# Tuning a minibinder against a MIP18 family-like domain

The surface this binder covers on its target, a MIP18 family-like domain-containing protein, is a patchwork of loops and short helices. It offers an acidic side chain beside a leucine, a pair of threonines, a stretch bearing tryptophan, proline and lysine, and a partly hydrophobic segment near the C-terminus.

Target sequence: MDIRELAIHQLKTVIDPELGINVVDLGLIYRLQIQDGQIDVLMTLTTPGCPLHDSIAGGVKRALEQIDGIHDVRVQVTWNPPWTPKRMSEEALRQLGYFA

The binder is a helical miniprotein of 90 residues.

Starting sequence: SRIERELMRIAREEIEAAPSYSYALLIKVIMRFFRALARNGMLTRRRFEKLVEALKSDKYLDEFKRIIESPRAREELLRFFREIARRVLQ

Folding the sequences together gives this model.
């Protein structure tokens, strides 16, 4: 598993506690850059001003810090562009309805 | 109908429980609509697609955003979710 695939795997462990869906499947990760043992994440949240803002971003940072060879993880939260449900993955939508 | 009443009970419950109105409310209600229909053996491909439309179409997302900014948001949300429920059950 390459470093990018491992990072995405780790991010899928971070759950939005309000919705119970991981941050990748919700489409909250706007950018993921990995270079020279550093990861830079640009992300958003489903609700601006959410009191869980720091908790979710902190969970992202901690999840990525688990990766061997990563020395620094920087997480930036943005509200631009505003998040909408259109960013949810097909997997998230399928899990909502379980469609055989 | 009985299932329509259950869907509206879900919508009212989520509207009352929400600390503020955002797209999270929309997702929570639609998730519970999915699960209620599935639990009752009523989640067809057609109904699944109609519920997904409520999350993905500009029509529904723009209307939802307008409603939550309205001074009458609670009343308008109830009508919004009732229309979705009726459309899904047709």
């Amino acid at each position: 598993m390459d470093i990018r695939e491992l990072a995405i795997h780790q991010l899928k462990t971070v759950i939005d506690p309000e919705l119970g869906i991981n941050v990748v499947d919700l489409g909250l990760i706007y950018r993921l850059q990995i270079q020279d043992g550093q990861i830079d994440v640009l992300m958003t949240l489903t609700t601006p001003g959410c009191p869980l803002h720091d908790s979710i971003a902190g969970g992202v940072k901690r999840a990525l810090e688990q990766i061997d060879g990563i020395h620094d993880v920087r997480v930036q939260v943005t509200w631009n562009p505003p998040w909408t449900p259109k960013r949810m993955s097909e997997e998230a939508l399928r899990q909502l309805g379980y469609f055989a | 109908s009985r299932i329509e009443r259950e869907l509206m009970r879900i919508a009212r419950e989520e509207i009352e429980a929400a600390p503020s109105y955002s797209y999270a409310l929309l997702i929570k209600v639609i998730m519970r609509f999915f699960r209620a229909l599935a639990r009752n053996g009523m989640l067809t491909r057609r109904r699944f697609e109609k519920l997904v439309e409520a999350l993905k179409s500009d029509k529904y997302l723009d209307e939802f955003k307008r409603i939550i900014e309205s001074p009458r948001a609670r009343e308008e949300l109830l009508r919004f979710f009732r229309e979705i429920a009726r459309r899904v059950l047709q």

All the structures and outcomes here are predictions from a model, and none has been checked by experiment.

At the start, the binder's helix 2 lies against target residues E18 and L19, the stretch from W83 to M88, and L96 and G97. Helices 3 and 4 meet the target around P85, K86 and L93, and the binder's S22 hydrogen bonds to target T47. Each round mutates the running best, which at first is the starting design.

1. Binder K28, in helix 2, rests against target E18 and L19 and forms a salt bridge with E18. Does K28R strengthen predicted binding? No, it stays about the same. The arginine only grazes E18 and L19, while binder A24 now settles against E18. Keeping the positive charge and gaining a neighboring contact may offset the lost salt bridge. The mutation is not kept.

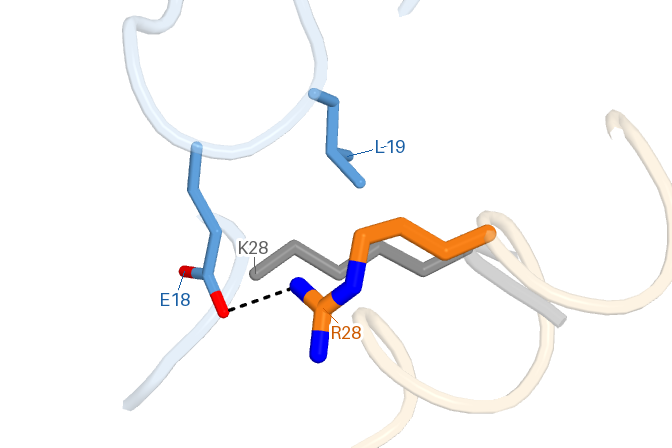
K28R beside target E18 and L19, with the old side chain in gray, the new one in orange and the target's residues in blue. In every panel, a dashed line is a polar contact in that particular model; the discussion ignores those that don't recur across predictions.

2. Binder L61, in helix 4, lies against target P85 and K86. Can the L61W variant be expected to out-bind the running best? No, it falls far short. The model finds no reliable placement for this variant, so its contacts are unknown. A plausible reason is that the broad indole ring cannot fit where leucine does.

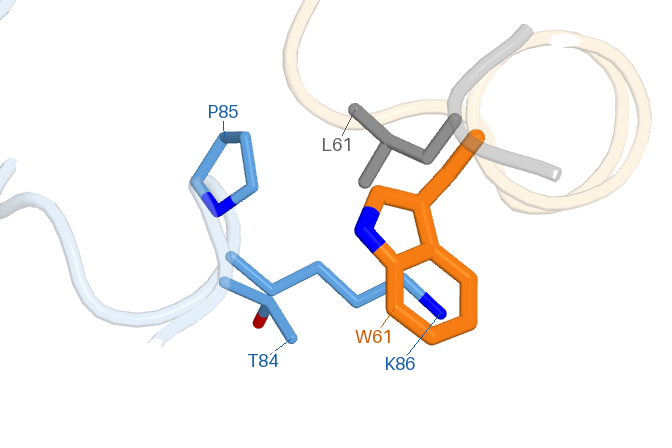
L61W with target T84, P85 and K86.

3. Binder A24, in helix 2, lightly brushes target E18, L19, T46 and T47. Is A24R a gain, a loss or neutral for predicted binding? A large loss, with no dependable bound structure. Although arginine might seem a natural partner for E18, the alanine sits close to two target loops, and there is probably no room for a long, charged side chain.

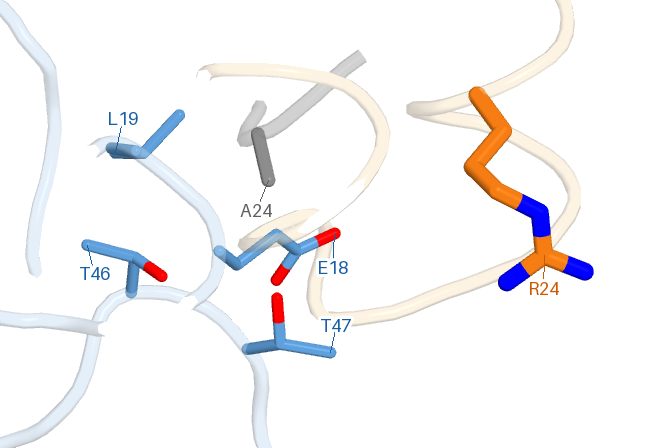
A24R laid onto the earlier design's pose, with target E18, L19, T46 and T47.

4. In the binder's helix 2, Y23 contacts target T84 and P85, and F34 covers target G97. In helix 3, K56 leans on target K86 and hydrogen bonds to the backbone of K86 and M88. If Y23V, F34Q and K56L were the only differences from the running best, would predicted binding remain the same? No, it would decrease sharply. The binder's position becomes uncertain. Two aromatic rings and a hydrogen bond donor disappear together, so no one mutation can take the blame.

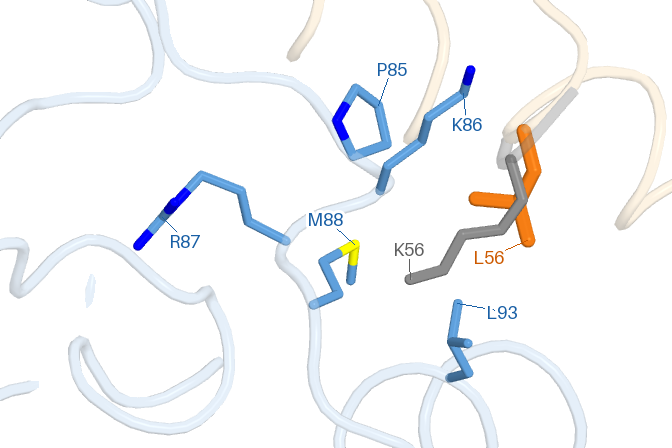
K56L with target P85, K86, R87, M88 and L93.

5. Binder D58, in helix 4, makes a salt bridge with target K86. Does D58W strengthen binding in the model? No, binding gets weaker. The tryptophan lies against K86, and the backbone of binder K56 gains a hydrogen bond to that same residue. These contacts apparently do not repay the loss of the charge pair, and the starting design remains the running best.

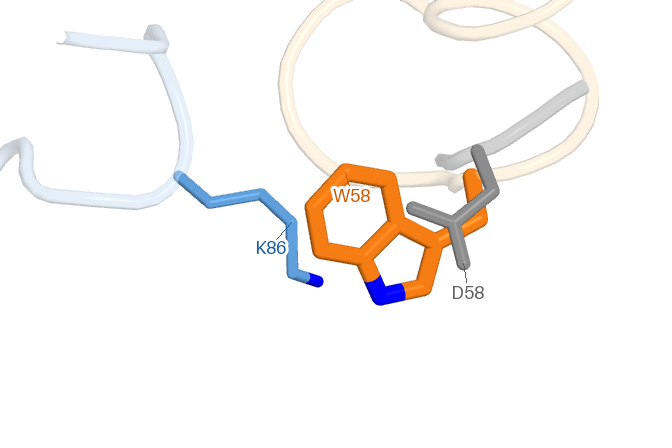
D58W beside target K86.

6. Binder I27, in helix 2, nestles among target L19, W83, P85 and M88. Can the I27V variant out-bind the running best in the model? Yes, it can, by a wide margin. Valine keeps the contacts with L19, P85 and M88 and gives up the one with W83. It is still hydrophobic and branched but one carbon smaller, which may relieve crowding and let the helix seat better. I27V is carried forward.

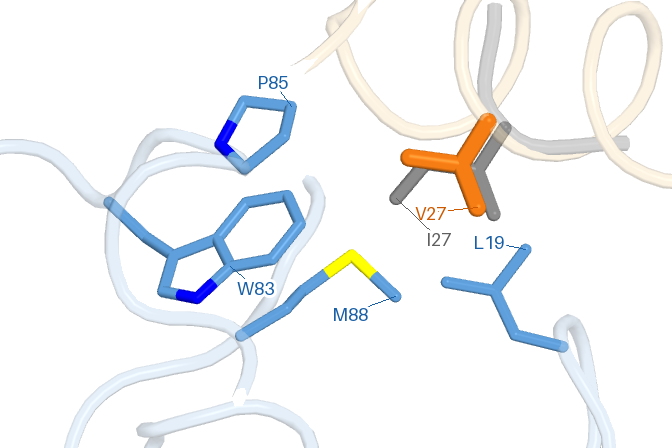
I27V among target L19, W83, P85 and M88.

7. Binder F48, in helix 3, now rests on target L93. Should F48V be labeled a gain, a loss or neutral for computed binding? Neutral. The valine makes no lasting contact with the target, which suggests that the ring's contact with L93 contributes little in this design. F48 stays.

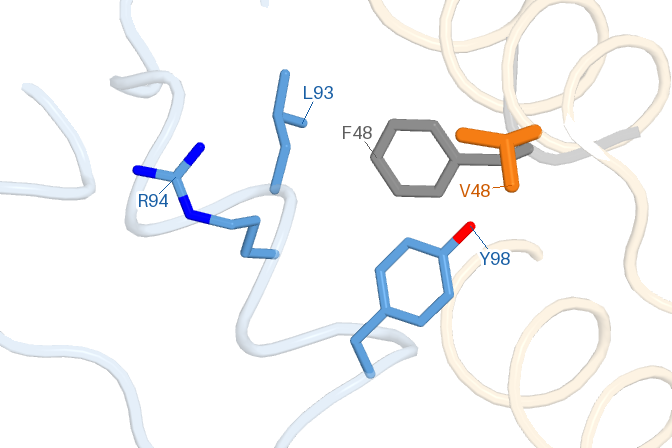
F48V with target L93, R94 and Y98.

8. Binder A24 skims target E18, L19, T46 and T47, while V27 contacts target L19, P85 and M88, and L55, in helix 3, meets target P85. If A24R, V27L and L55I were the only changes, would predicted binding hold steady? No, it would drop steeply. No trustworthy complex emerges. A24R was very damaging alone in round 3 and could be enough to explain this, so the other two mutations cannot be judged.

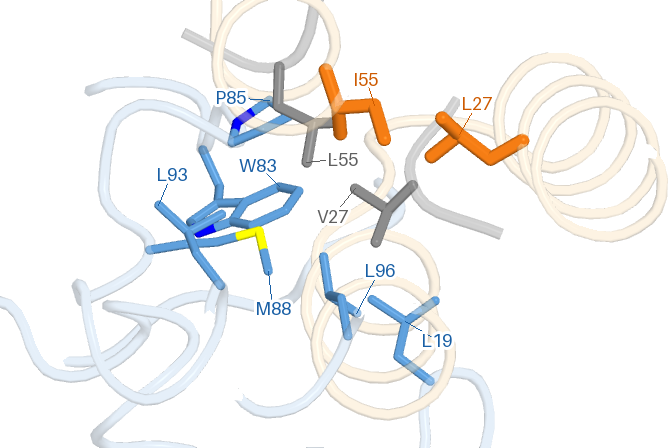
V27L and L55I laid onto the earlier design's pose, with target L19, W83, P85, M88, L93 and L96.

9. Binder R35, in helix 2, makes only glancing contact with target L96. Does R35Y strengthen the predicted binding? No, it stays about level. The tyrosine reaches target F99, but binder F34 loses its contact with target G97. One contact seems to be traded for another, and R35 is retained.

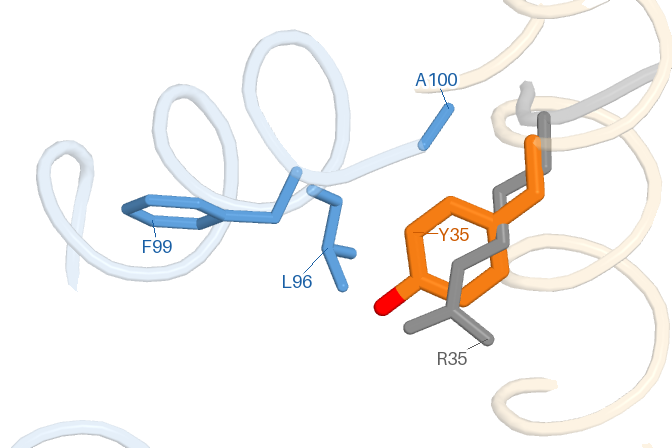
R35Y with target L96, F99 and A100.

10. Along the binder's helix 2, K28 lies against target E18 and L19, F34 covers target L96 and G97, and R35 just reaches L96. Can a variant with K28L, F34H and R35I be expected to beat the running best? No, it falls well short, and the model cannot settle on how it docks. Losing two positive charges, one of them near the acidic E18, may contribute, but the three effects cannot be separated.

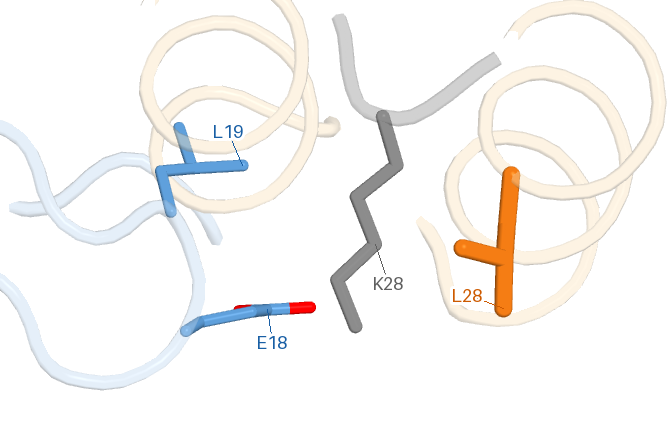
K28L laid onto the earlier design's pose, beside target E18 and L19.

11. Binder K56 lies along target K86 and hydrogen bonds to the backbone of K86 and M88. Is K56I a gain, a loss or neutral for modeled binding? A large loss. No reliable bound arrangement is found. Lysine carries an amino group on a long, flexible arm, well suited to reaching backbone carbonyls, and isoleucine has neither the reach nor the donor. Those hydrogen bonds are therefore a likely anchor, and their removal may also have mattered in round 4.

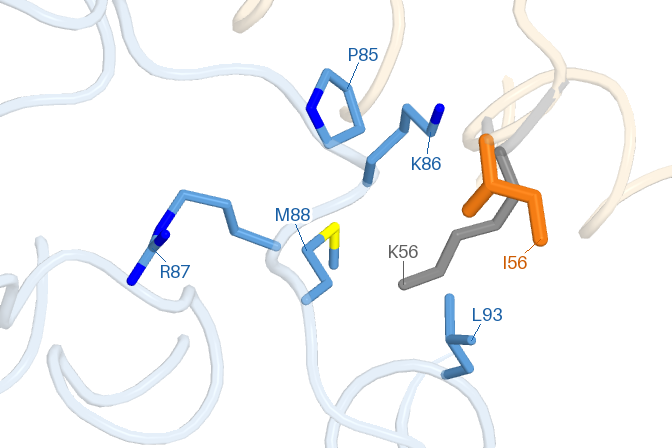
K56I laid onto the earlier design's pose, with target P85, K86, R87, M88 and L93.

12. Binder S20, in a loop, grazes target T47, K28 sits against target E18 and L19, and A54, in helix 3, has no consistent target contact. If S20V, K28R and A54V were the only differences from the running best, would predicted binding remain the same? No, it would increase. R28 hydrogen bonds to the backbone of E18 and rests on L19. V20 still only grazes T47, V54 stays off the interface, and binder F48 loses touch with target L93. The new hydrogen bond is a tempting explanation, but K28R alone was neutral in the starting design, so the credit belongs to the set. All three mutations are carried forward.

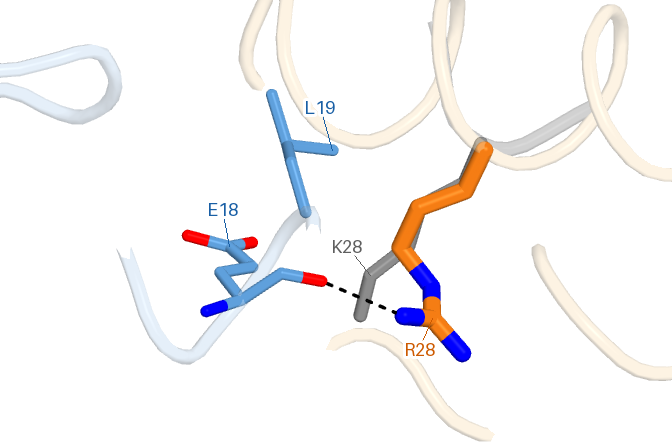
K28R with target E18 and L19.

13. Binder S22, in a loop, touches and hydrogen bonds to target T47. A38, in helix 2, has no regular partner on the target, and L61 contacts target P85 and K86. Do S22A, A38L and L61Y together strengthen computed binding? No, it gets much weaker. A22 still touches T47 but lacks the hydroxyl for the hydrogen bond, L38 scarcely reaches target G97, and Y61 meets target T84 and K86 while leaving P85. Elsewhere, binder V27 picks up target W83 and binder A24 loses target E18. The missing hydrogen bond and P85 contact are both plausible causes, though neither is isolated.

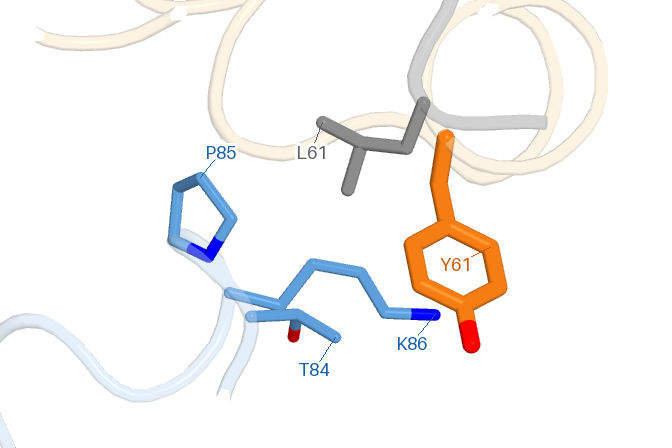
L61Y with target T84, P85 and K86.

14. Binder R28 hydrogen bonds to the backbone of target E18 and touches L19. Binder K56 bonds to the backbone of target K86 and M88 and lies against K86 and L93, while binder D58 pairs with the charge of K86. Can the variant with R28H, K56G and D58T out-bind the running best in the model? No, it falls far behind, with no credible docked structure. Three polar links are probably lost at once, and round 11 suggests that removing K56 might suffice.

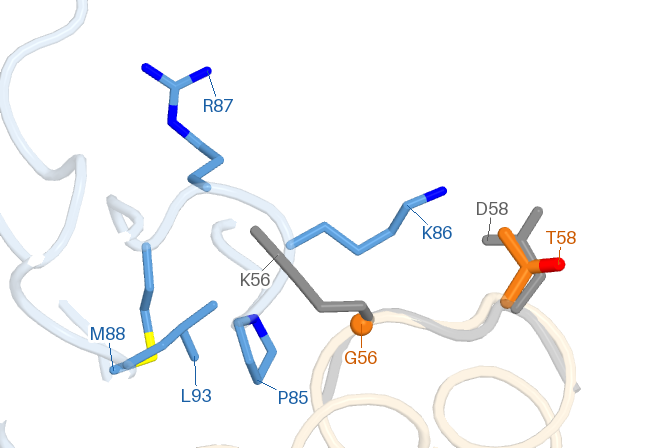
K56G and D58T laid onto the earlier design's pose, with target P85, K86, R87, M88 and L93.

15. Binder F34 lays its ring on target L96 and G97. Does F34G count as a gain, a loss or neutral for predicted binding? A gain. The glycine hardly touches L96, but contacts appear elsewhere: binder M31 with target I21, binder F48 with target L96, and binder V52 with target L93. Glycine usually costs a helix some stability, yet removing the bulky ring may let the surrounding surfaces close together. The glutamine and histidine tried here came with other mutations, so they do not test this idea. F34G is carried forward.

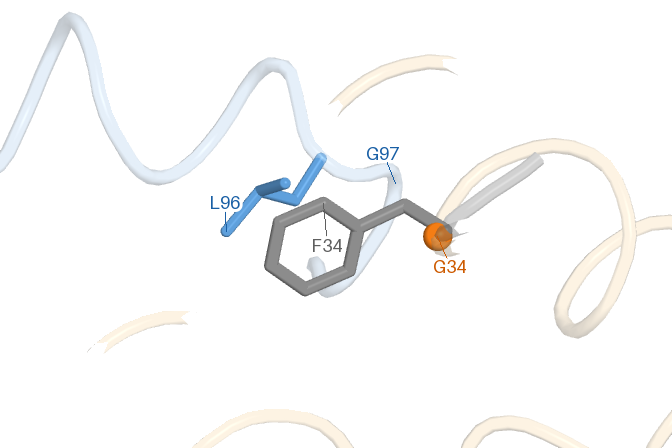
F34G beside target L96 and G97.

16. Binder L61 still rests on target P85 and K86. If L61W were the only difference from the new running best, would modeled binding remain the same? No, it would decrease greatly. The tryptophan contacts target T84 in place of P85 and K86. Tyrosine also left P85 for T84 in round 13, and tryptophan fared badly in round 2, so this site appears to suit leucine better than a large, flat ring.

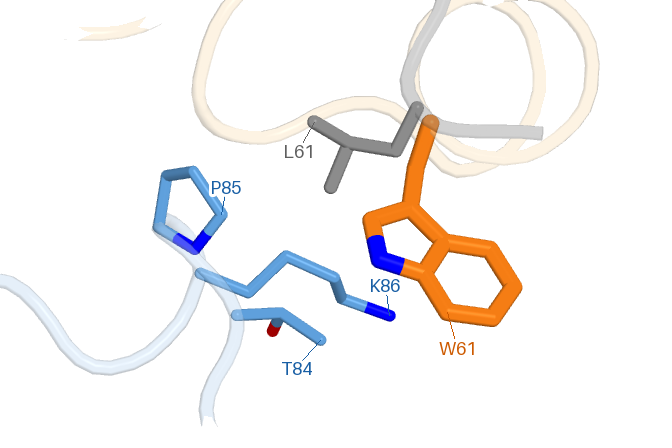
L61W with target T84, P85 and K86.

17. Binder R35 now hydrogen bonds through its side chain to the backbone of target Q95, and through its own backbone to that of target L96. Does R35Q strengthen predicted binding? No, it stays about the same. The glutamine only brushes L96, and the contacts do not explain why losing those bonds costs so little. The mutation is not kept.

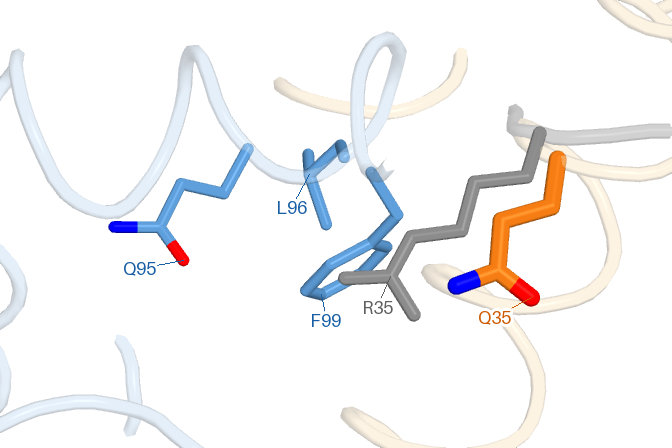
R35Q with target Q95, L96 and F99.

The best design overall is the one from round 15, which carries S20V, I27V, K28R, F34G and A54V. It is predicted to bind far better than the starting design, and its interface is modeled with confidence.

Final sequence: SRIERELMRIAREEIEAAPVYSYALLVRVIMRFGRALARNGMLTRRRFEKLVEVLKSDKYLDEFKRIIESPRAREELLRFFREIARRVLQ

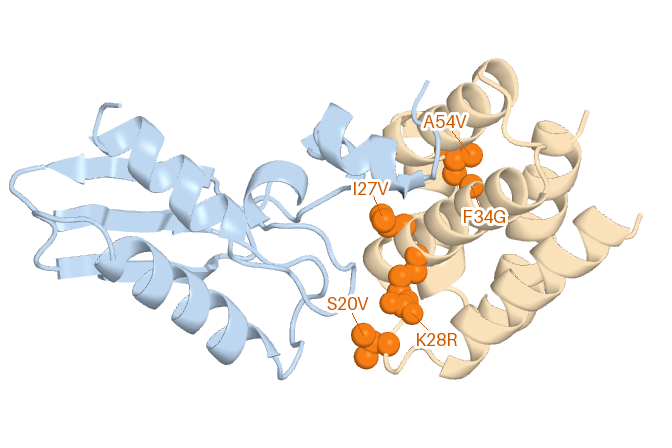
The whole final complex, with the target in pale blue, the binder in pale orange and the side chains that differ from the start as orange spheres.

Against this target, the predictions favor modestly sized hydrophobic side chains around target P85. Valine at binder position 27 fits among target L19, P85 and M88, and leucine at 61 covers P85 and K86. Beside them, the predictions favor two polar anchors on the binder: lysine at 56 to hydrogen bond with the target backbone at K86 and M88, and aspartate at 58 to pair with the charge of K86. Serine at 22 and arginine at 28 add hydrogen bonds to target T47 and E18, though the support for each comes from combined mutations.

The predictions also favor keeping parts of the binder's helix 2 small, with alanine at 24 and glycine at 34, while positions 35 and 48 tolerate the substitutions tried. They argue against arginine at 24, large aromatic rings at 61, and hydrophobic replacements for the charged residues at 56 and 58. On this surface, modeled binding gains more from trimming side chains in the right places than from adding bulk.